Substitutions in an antibody Fv modelled against excinuclease ABC subunit C

An isoleucine in a loop near the end of the target chain sits in a cradle of antibody side chains. The target is excinuclease ABC subunit C from Bacteroidota, possibly a single domain of it, and the binder is an antibody Fv. Every structure and binding change here is computed, and none is measured at the bench.

Target sequence: MFSTYIIYSQTADKYYVGSSSNPEDRLKKHRNKNKGFTNQASDWEFVFQKSFEDKSHALSYEREIKSWKSRKKIEKLIVESAKISG

Starting Fv: VH: EVQLVESGGGVVQPGRSLRLSCAASGFKFEFHIMHWVRQAPGKGLEWVAVISPLGKEIYYADSVKGRFTISRDNSKSTLYLQMNNLRAEDTAVYYCARASVTINSGRGRNSNRLSYWGQGTLVTVSS VL: QSVLTQPPSVSAAPGQKVTISCSGSSSNIGSGYVSWYQQLPGTAPKLLIYDNNKRPSGIPDRFSGSKSGTSATLGITGLQTGDEADYYCGTWDSSLSAFVFGGGTKLTVL

Predicted complex (target, then binder):
Amino acid sequence: MFSTYIIYSQTADKYYVGSSSNPEDRLKKHRNKNKGFTNQASDWEFVFQKSFEDKSHALSYEREIKSWKSRKKIEKLIVESAKISG
Amino acid sequence: EVQLVESGGGVVQPGRSLRLSCAASGFKFEFHIMHWVRQAPGKGLEWVAVISPLGKEIYYADSVKGRFTISRDNSKSTLYLQMNNLRAEDTAVYYCARASVTINSGRGRNSNRLSYWGQGTLVTVSS
Amino acid sequence: QSVLTQPPSVSAAPGQKVTISCSGSSSNIGSGYVSWYQQLPGTAPKLLIYDNNKRPSGIPDRFSGSKSGTSATLGITGLQTGDEADYYCGTWDSSLSAFVFGGGTKLTVL
């Protein structure tokens, strides 16, 4: 199982989109201020996850979200995805 | 640092009202499903109510339906519980809790995992 | 009675293993995702397991979860005295349109 995820940093006021078979492990690495985009902060936290049966769908969805280049579309996705009942 | 701080608890007579508040900080409050959960002294956890980020979905436990109202003010990062017509069995510590959003692909069901909890506020209903 | 049934108590010695069961129905555990909560004495609950078997960051791998049919199980290995707490399962119930907790299990570490 693979997931597309979005993390947010309050201190950077930025979103990052990724995919992983182990999103919690990836979050630990993002918080460790490694090189790359997420090095800006250490307070990254999940705001969205969507799971897929295979890796290629997760990567495709990640690319779709990144292609929006729109903070507002990301925020809309997050809020509209937070449904209580299915 | 995610923080949730409840307030508004106290001692009240049956039939009276109280309004609880939960002040949130350290995260985007407006993105999160929020819950109230209570625990009577010496007893287990009892879920009370849940509200979606925009307030468009709201559900209550049967024990409080018609008497309690959950609401939120996203501009103040604050969750509320209006408790009317209080009864002795409403005596409990009241916690607010933040849910994380998880969406399963396909015929998905949301996981309403309660990732962060406040320390609670005590409500005592006695004559 | 709780919608989700847990044993009222379990006990074992330090270093041993325990399991805590949570029995539900098709409208909750059978069709949903189970979470587990640890409540240390005098504290607020803490999320221990989510989505049946996943651990949040900071929860050691000696805590595990599983689900089969309409039942869920929390497993704890290498028991420590600090694990002495109340443990609750929780999930959404689609027929009640409500979140439900189990009645709780008190773990005593002897």

Binder residues carry HC or LC for the heavy or light chain, numbered sequentially along each, and unprefixed residues are the target's. At the start, HC Ile33, Val50, Ser52, Glu57 and Tyr59 join LC Trp92 around Ile84. CDR-H1 lies where the target's strands meet a helix, and CDR-H3 pairs with the strand backbone at Gln49 and Ser51.

In trial 1, HC F31R/R113G with LC P56R likely makes a far looser binder than the starting design. HC Phe31 covers a largely nonpolar patch formed by Tyr15, Val47, Glu75, Ile78 and Val79, whereas arginine reaches only Tyr15, to which it hydrogen bonds. The other two positions merely graze the target beforehand, so uncovering the patch is the most plausible cause.

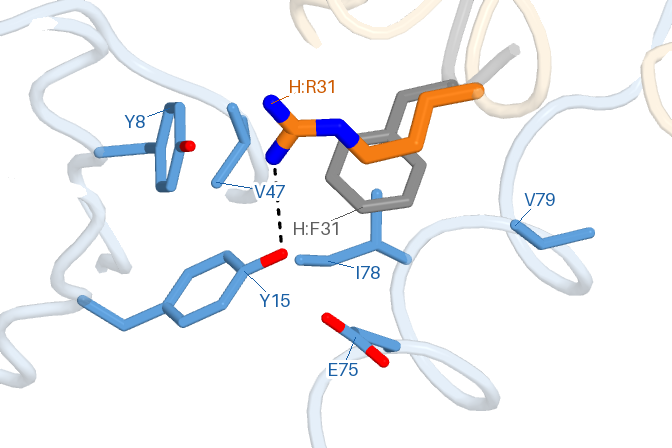
HC F31R, with the old side chain in gray, the new one in orange, and target residues including Tyr15, Val47 and Ile78 in blue. Only one of the repeated predictions is pictured each time, with dashes for its possible hydrogen bonds; only those that persist from model to model count as bonds in the text.

Trial 2 combines HC V101W with LC P56H/W92S, which per the model leaves affinity about the same. HC Val101 only brushes the strand, while tryptophan lies across Phe46 to Gln49 and reaches Ser81. Meanwhile LC Ser92 gives up the contact with Ile84, and HC Ile33 loses Ala82. A gain on the strand may be cancelling a loss at the loop.

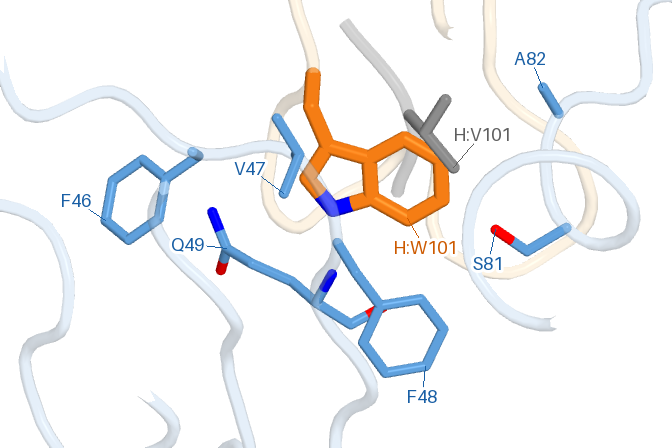
HC V101W beside Phe46, Val47, Phe48 and Gln49.

For the HC F31L/N104L/R109K variant of trial 3, predicted binding improves, and it becomes the current lead. HC Leu31 keeps the nonpolar patch covered, apart from Val79. HC Leu104 skims Ser51 as asparagine did, and HC Lys109 makes only a glancing contact with Gly86. Leucine evidently can stand in for the ring, but these contacts do not explain the gain.

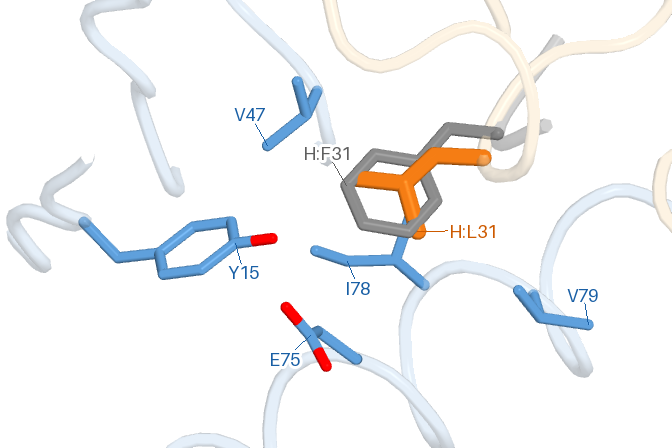
HC F31L with Tyr15, Val47, Glu75, Ile78 and Val79.

Following HC K28Y/V101Q/T102L in trial 4, computed binding is greatly reduced. HC Lys28 rests against the rings of Tyr8 and Tyr15, and tyrosine keeps little of that packing, although it removes a positive charge near Arg71. HC Gln101 picks up Val47, while HC Leu102 trades Gln49 for Phe46. The lost aromatic packing and the altered fit along the strand could both contribute.

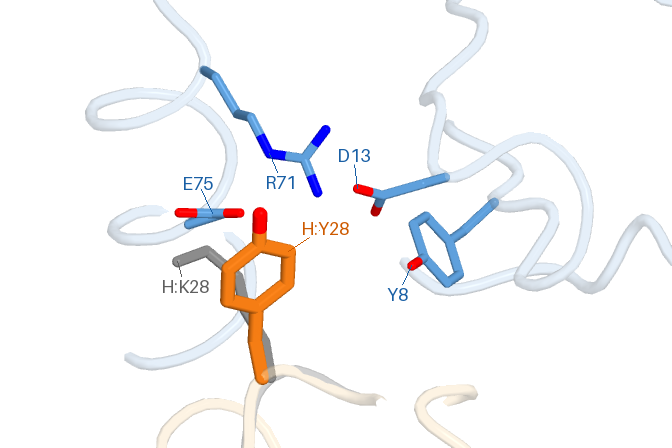
HC K28Y near Tyr8, Asp13, Arg71 and Glu75, with the old binder laid onto the new pose.

With HC G26L/T102D and LC R55A in trial 5, the modelled grip on the target loosens sharply. HC Thr102 packs against Gln49, but aspartate finds no stable partner. HC Gly26 and LC Arg55 have only fleeting contacts to lose. Threonine, which favors extended backbones, may help seat CDR-H3 on the strand, though replacing a glycine could also strain CDR-H1.

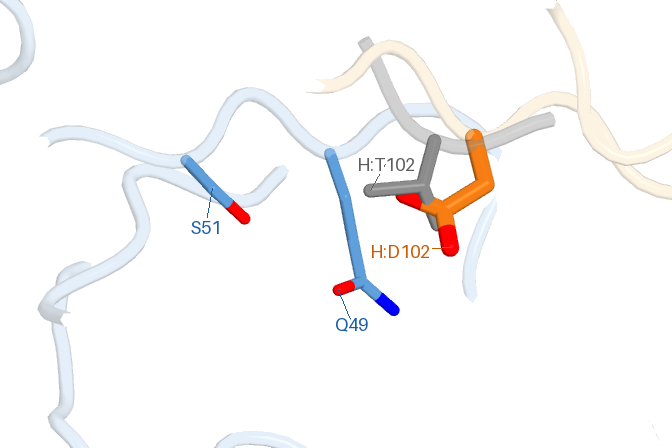
HC T102D beside Gln49 and Ser51.

Trial 6 introduces HC S52D/R98S and LC S57A, which the model says likely diminish binding. HC Ser98 cannot make the arginine's salt bridge to Glu45, and HC Leu31 slips off Tyr15. HC Asp52 packs against Ile84, bringing a charge up to a hydrocarbon. LC Ala57 keeps its hydrogen bond to Glu24, which comes from the backbone. The missing salt bridge is the clearest suspect.

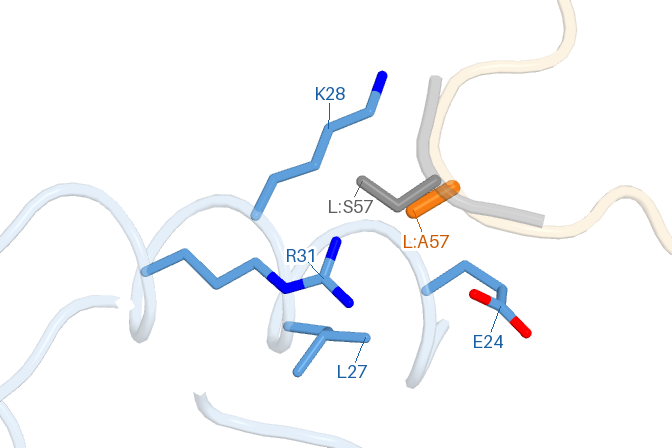
LC S57A near Glu24, Leu27, Lys28 and Arg31.

In trial 7, HC L31V/S105A/Y116L likely gives a looser binder than the current lead. The shorter HC Val31 holds Val47 and Ile78 and gains Val79, but misses Tyr15 and Glu75. HC Ala105 preserves the backbone bond to Ser51 and adds packing on Lys50 and Phe52, while HC Leu116 drops a marginal contact with Glu45. Poorer coverage of the patch may matter, as may lost contacts at Lys83 and Ser85.

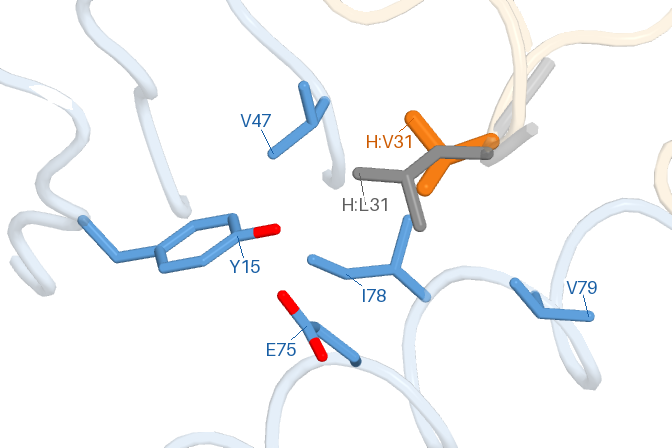
HC L31V with Tyr15, Val47, Ile78 and Val79.

Trial 8 brings HC I103D/G106K and LC Y50N, and per the model affinity probably stays much as it is. HC Ile103 packs on Phe48, Lys50 and Ser81 and pairs with the strand backbone, whereas aspartate only packs against and hydrogen bonds to Gln49. HC Lys106 has no lasting contact, and LC Asn50 loses the tyrosine's bond to Glu24. The contacts do not explain why so much can go at so little cost.

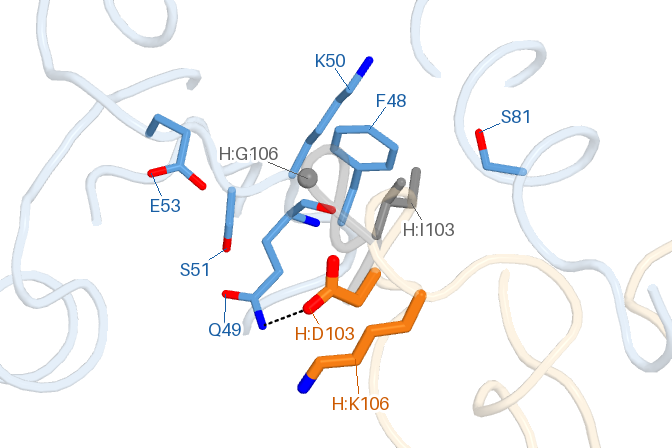
HC I103D/G106K near Phe48, Gln49, Lys50 and Ser51.

For HC A99Q/V101Y/I103V in trial 9, binding probably improves, and this variant is carried forward as the current lead. HC Tyr101 spreads over Phe46 to Gln49, where valine made little contact, and hydrogen bonds to Gln49. HC Val103 packs only on Gln49, and backbone pairing with Ser51 passes to HC Leu104. HC Gln99 has no stable contact. A broad ring with a polar tip should suit this mixed surface, and tryptophan covered the same stretch in trial 2, but tyrosine's share of the gain is not isolated.

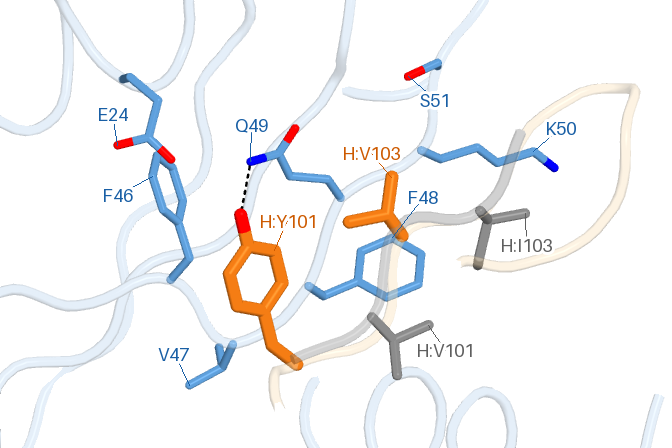
HC V101Y/I103V along the strand from Phe46 to Ser51.

Following HC K28L/Y101E/K109Y in trial 10, predicted binding falls steeply. HC Leu28 keeps Tyr8 but loses Tyr15 and a backbone bond to Gln10. HC Glu101 retains much of the tyrosine's footprint, including the bond to Gln49, but lays a charge beside nonpolar residues. HC Lys109, which in the current lead packs on Lys83 and bonds to its backbone, gives way to a tyrosine that does neither. Any of these could be costly.

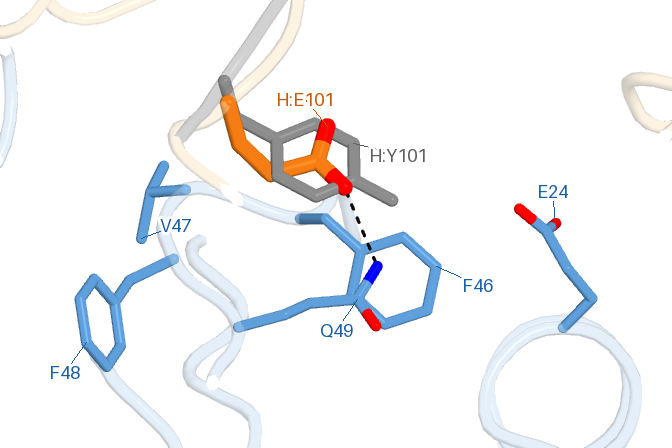
HC Y101E beside Phe46, Val47, Phe48 and Gln49.

With HC L31I/P53F/V103I in trial 11, the computed grip loosens greatly, although the contacts change little. HC Ile31 loses Tyr15, HC Phe53 touches Val79 and Ala82 as proline did, and HC Ile103 stays on Gln49. HC Lys28 even gains a salt bridge to Glu75. Branching close to the backbone may fit the patch poorly, as with valine in trial 7, and CDR-H2 may miss the rigidity of proline.

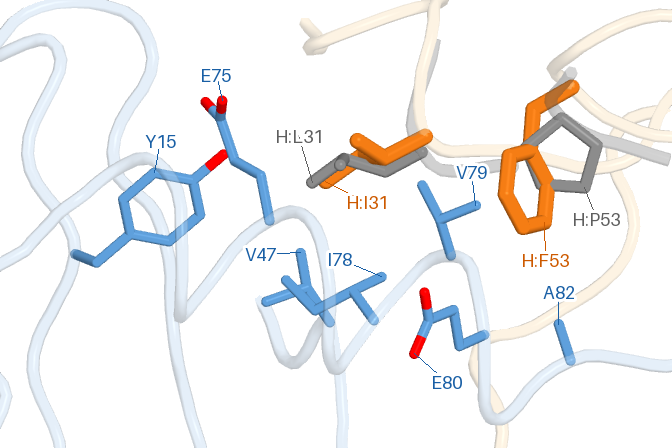
HC L31I/P53F with Tyr15, Val47, Ile78, Val79 and Ala82.

Trial 12 makes HC E30I/Y101N/K109Y, which from what the model says likely weakens binding. HC Asn101 scarcely reaches Val47 and leaves the rest of the tyrosine's footprint bare. HC Tyr109 again lets go of Lys83, while HC Ile30 grazes Val79 just as glutamate did. Lost cover on the strand and the loop is a reasonable explanation.

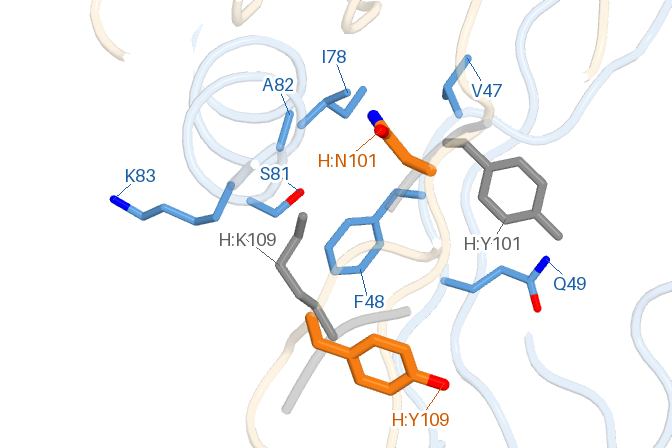
HC Y101N/K109Y with Val47, Phe48, Gln49 and Lys83.

In trial 13, HC F27W/L31S/Y101T likely yields a much looser binder, and the pose shifts. HC Ser31 keeps only Val47. HC Thr101 packs on Val47 and hydrogen bonds to the backbone there and at Phe48, and pairing with Gln49 moves from HC Thr102 to HC Val103. HC Trp27 adds a backbone bond to Gln10. The new polar bonds apparently cannot make up for two shrunken side chains.

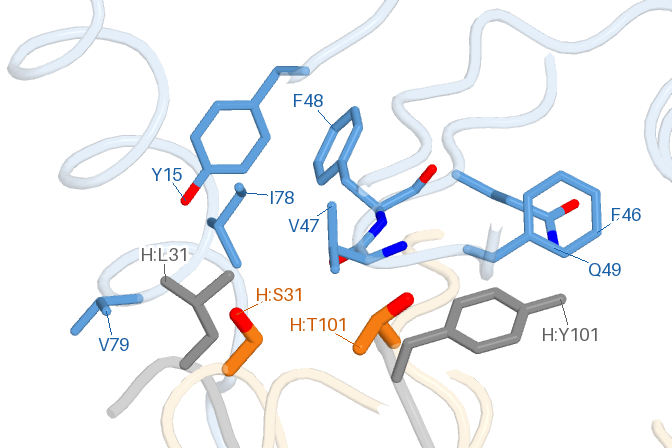
HC Y101T/L31S with Tyr15, Val47, Phe48 and Ile78.

Trial 14 carries HC K28V/S52N/T102M, and per the model affinity probably drops a long way. HC Val28, like leucine before it, holds Tyr8 but loses Tyr15 and Gln10. HC Met102 keeps the backbone bond to Gln49 while swapping Ser81 for Ala82, and HC Asn52 settles against Ile84. Lysine's long, flexible chain may be what spans both tyrosines, though every replacement of it comes with other substitutions.

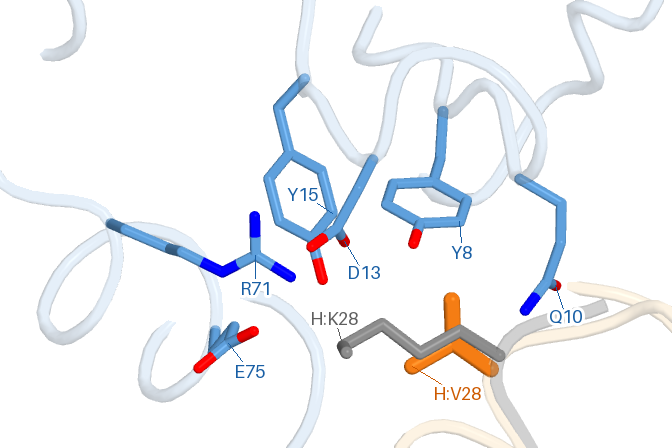
HC K28V near Tyr8, Gln10 and Tyr15.

For the HC F27H/P53V/Y101T variant of trial 15, predicted binding deteriorates badly. This time HC Thr101 leaves the strand and touches only Ala82. HC Val53 keeps Val79 but loses Ala82, and HC His27 gains a backbone bond to Gln10. Threonine's different placement here and in trial 13 suggests that it has no settled seat where the ring lay.

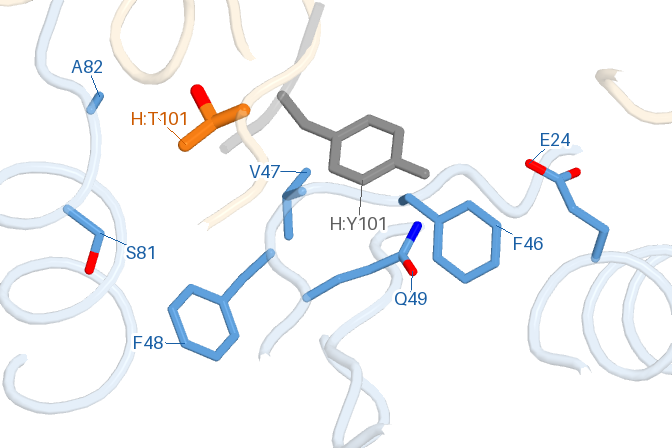
HC Y101T with Phe46 to Gln49, Ser81 and Ala82.

Following HC F27Y/I51Q/Y101K in trial 16, modelled binding is sharply reduced. HC Tyr27 and HC Gln51 stay as peripheral as the residues they replace. HC Lys101 retains only Val47, and neighboring HC Thr102 loses both Ser81 and its backbone bond to Gln49. This suggests that the ring also helps hold CDR-H3 against the strand.

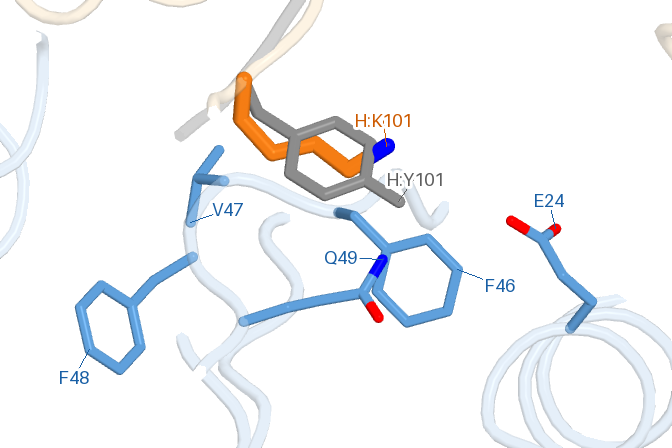
HC Y101K beside Phe46, Val47, Phe48 and Gln49.

The best design overall comes from trial 9 and carries HC F31L/A99Q/V101Y/I103V/N104L/R109K, with the light chain unchanged. It is predicted to bind far better than the starting Fv, and the model is confident of its interface.

Final Fv: VH: EVQLVESGGGVVQPGRSLRLSCAASGFKFELHIMHWVRQAPGKGLEWVAVISPLGKEIYYADSVKGRFTISRDNSKSTLYLQMNNLRAEDTAVYYCARQSYTVLSGRGKNSNRLSYWGQGTLVTVSS VL: QSVLTQPPSVSAAPGQKVTISCSGSSSNIGSGYVSWYQQLPGTAPKLLIYDNNKRPSGIPDRFSGSKSGTSATLGITGLQTGDEADYYCGTWDSSLSAFVFGGGTKLTVL

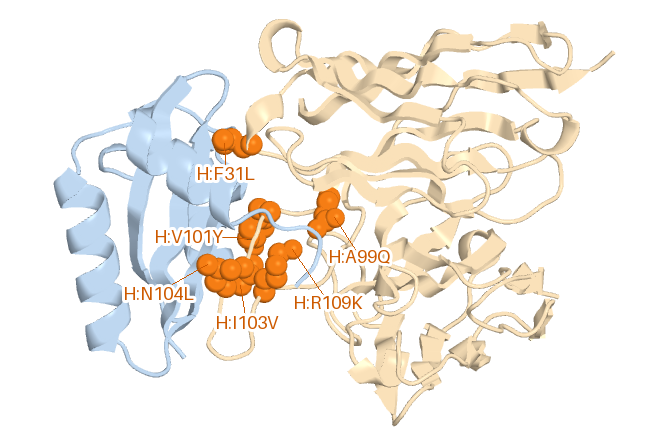
The final complex, with the target in pale blue, the binder in pale orange and side chains that differ from the start as orange spheres.

Since substitutions always come in groups, preferences at single positions remain inferences. Along the strand from Phe46 to Ser51, the predictions favor an aromatic ring at HC 101, preferably tyrosine, with HC Thr102 and HC Leu104 pairing to the target backbone. The patch around Tyr15, Val47 and Ile78 calls for a nonpolar side chain at HC 31 that reaches all three, as leucine and phenylalanine do. Nearby, the predictions favor HC Lys28 across Tyr8 and Tyr15, despite the like charge of Arg71, and HC Arg98 opposite Glu45.

Toward the end of the target chain, they favor HC Pro53 against Val79 and Ala82, HC Lys109 at Lys83, and an intact cradle around Ile84, with HC Glu57 and Tyr59 hydrogen bonding to Ser85. HC 103 and the light chain's contact with Glu24 appear more forgiving. The changes to avoid are small polar or charged residues at HC 101, polar or beta-branched ones at HC 31, and replacements of HC Lys28, Pro53, Arg98 or Thr102.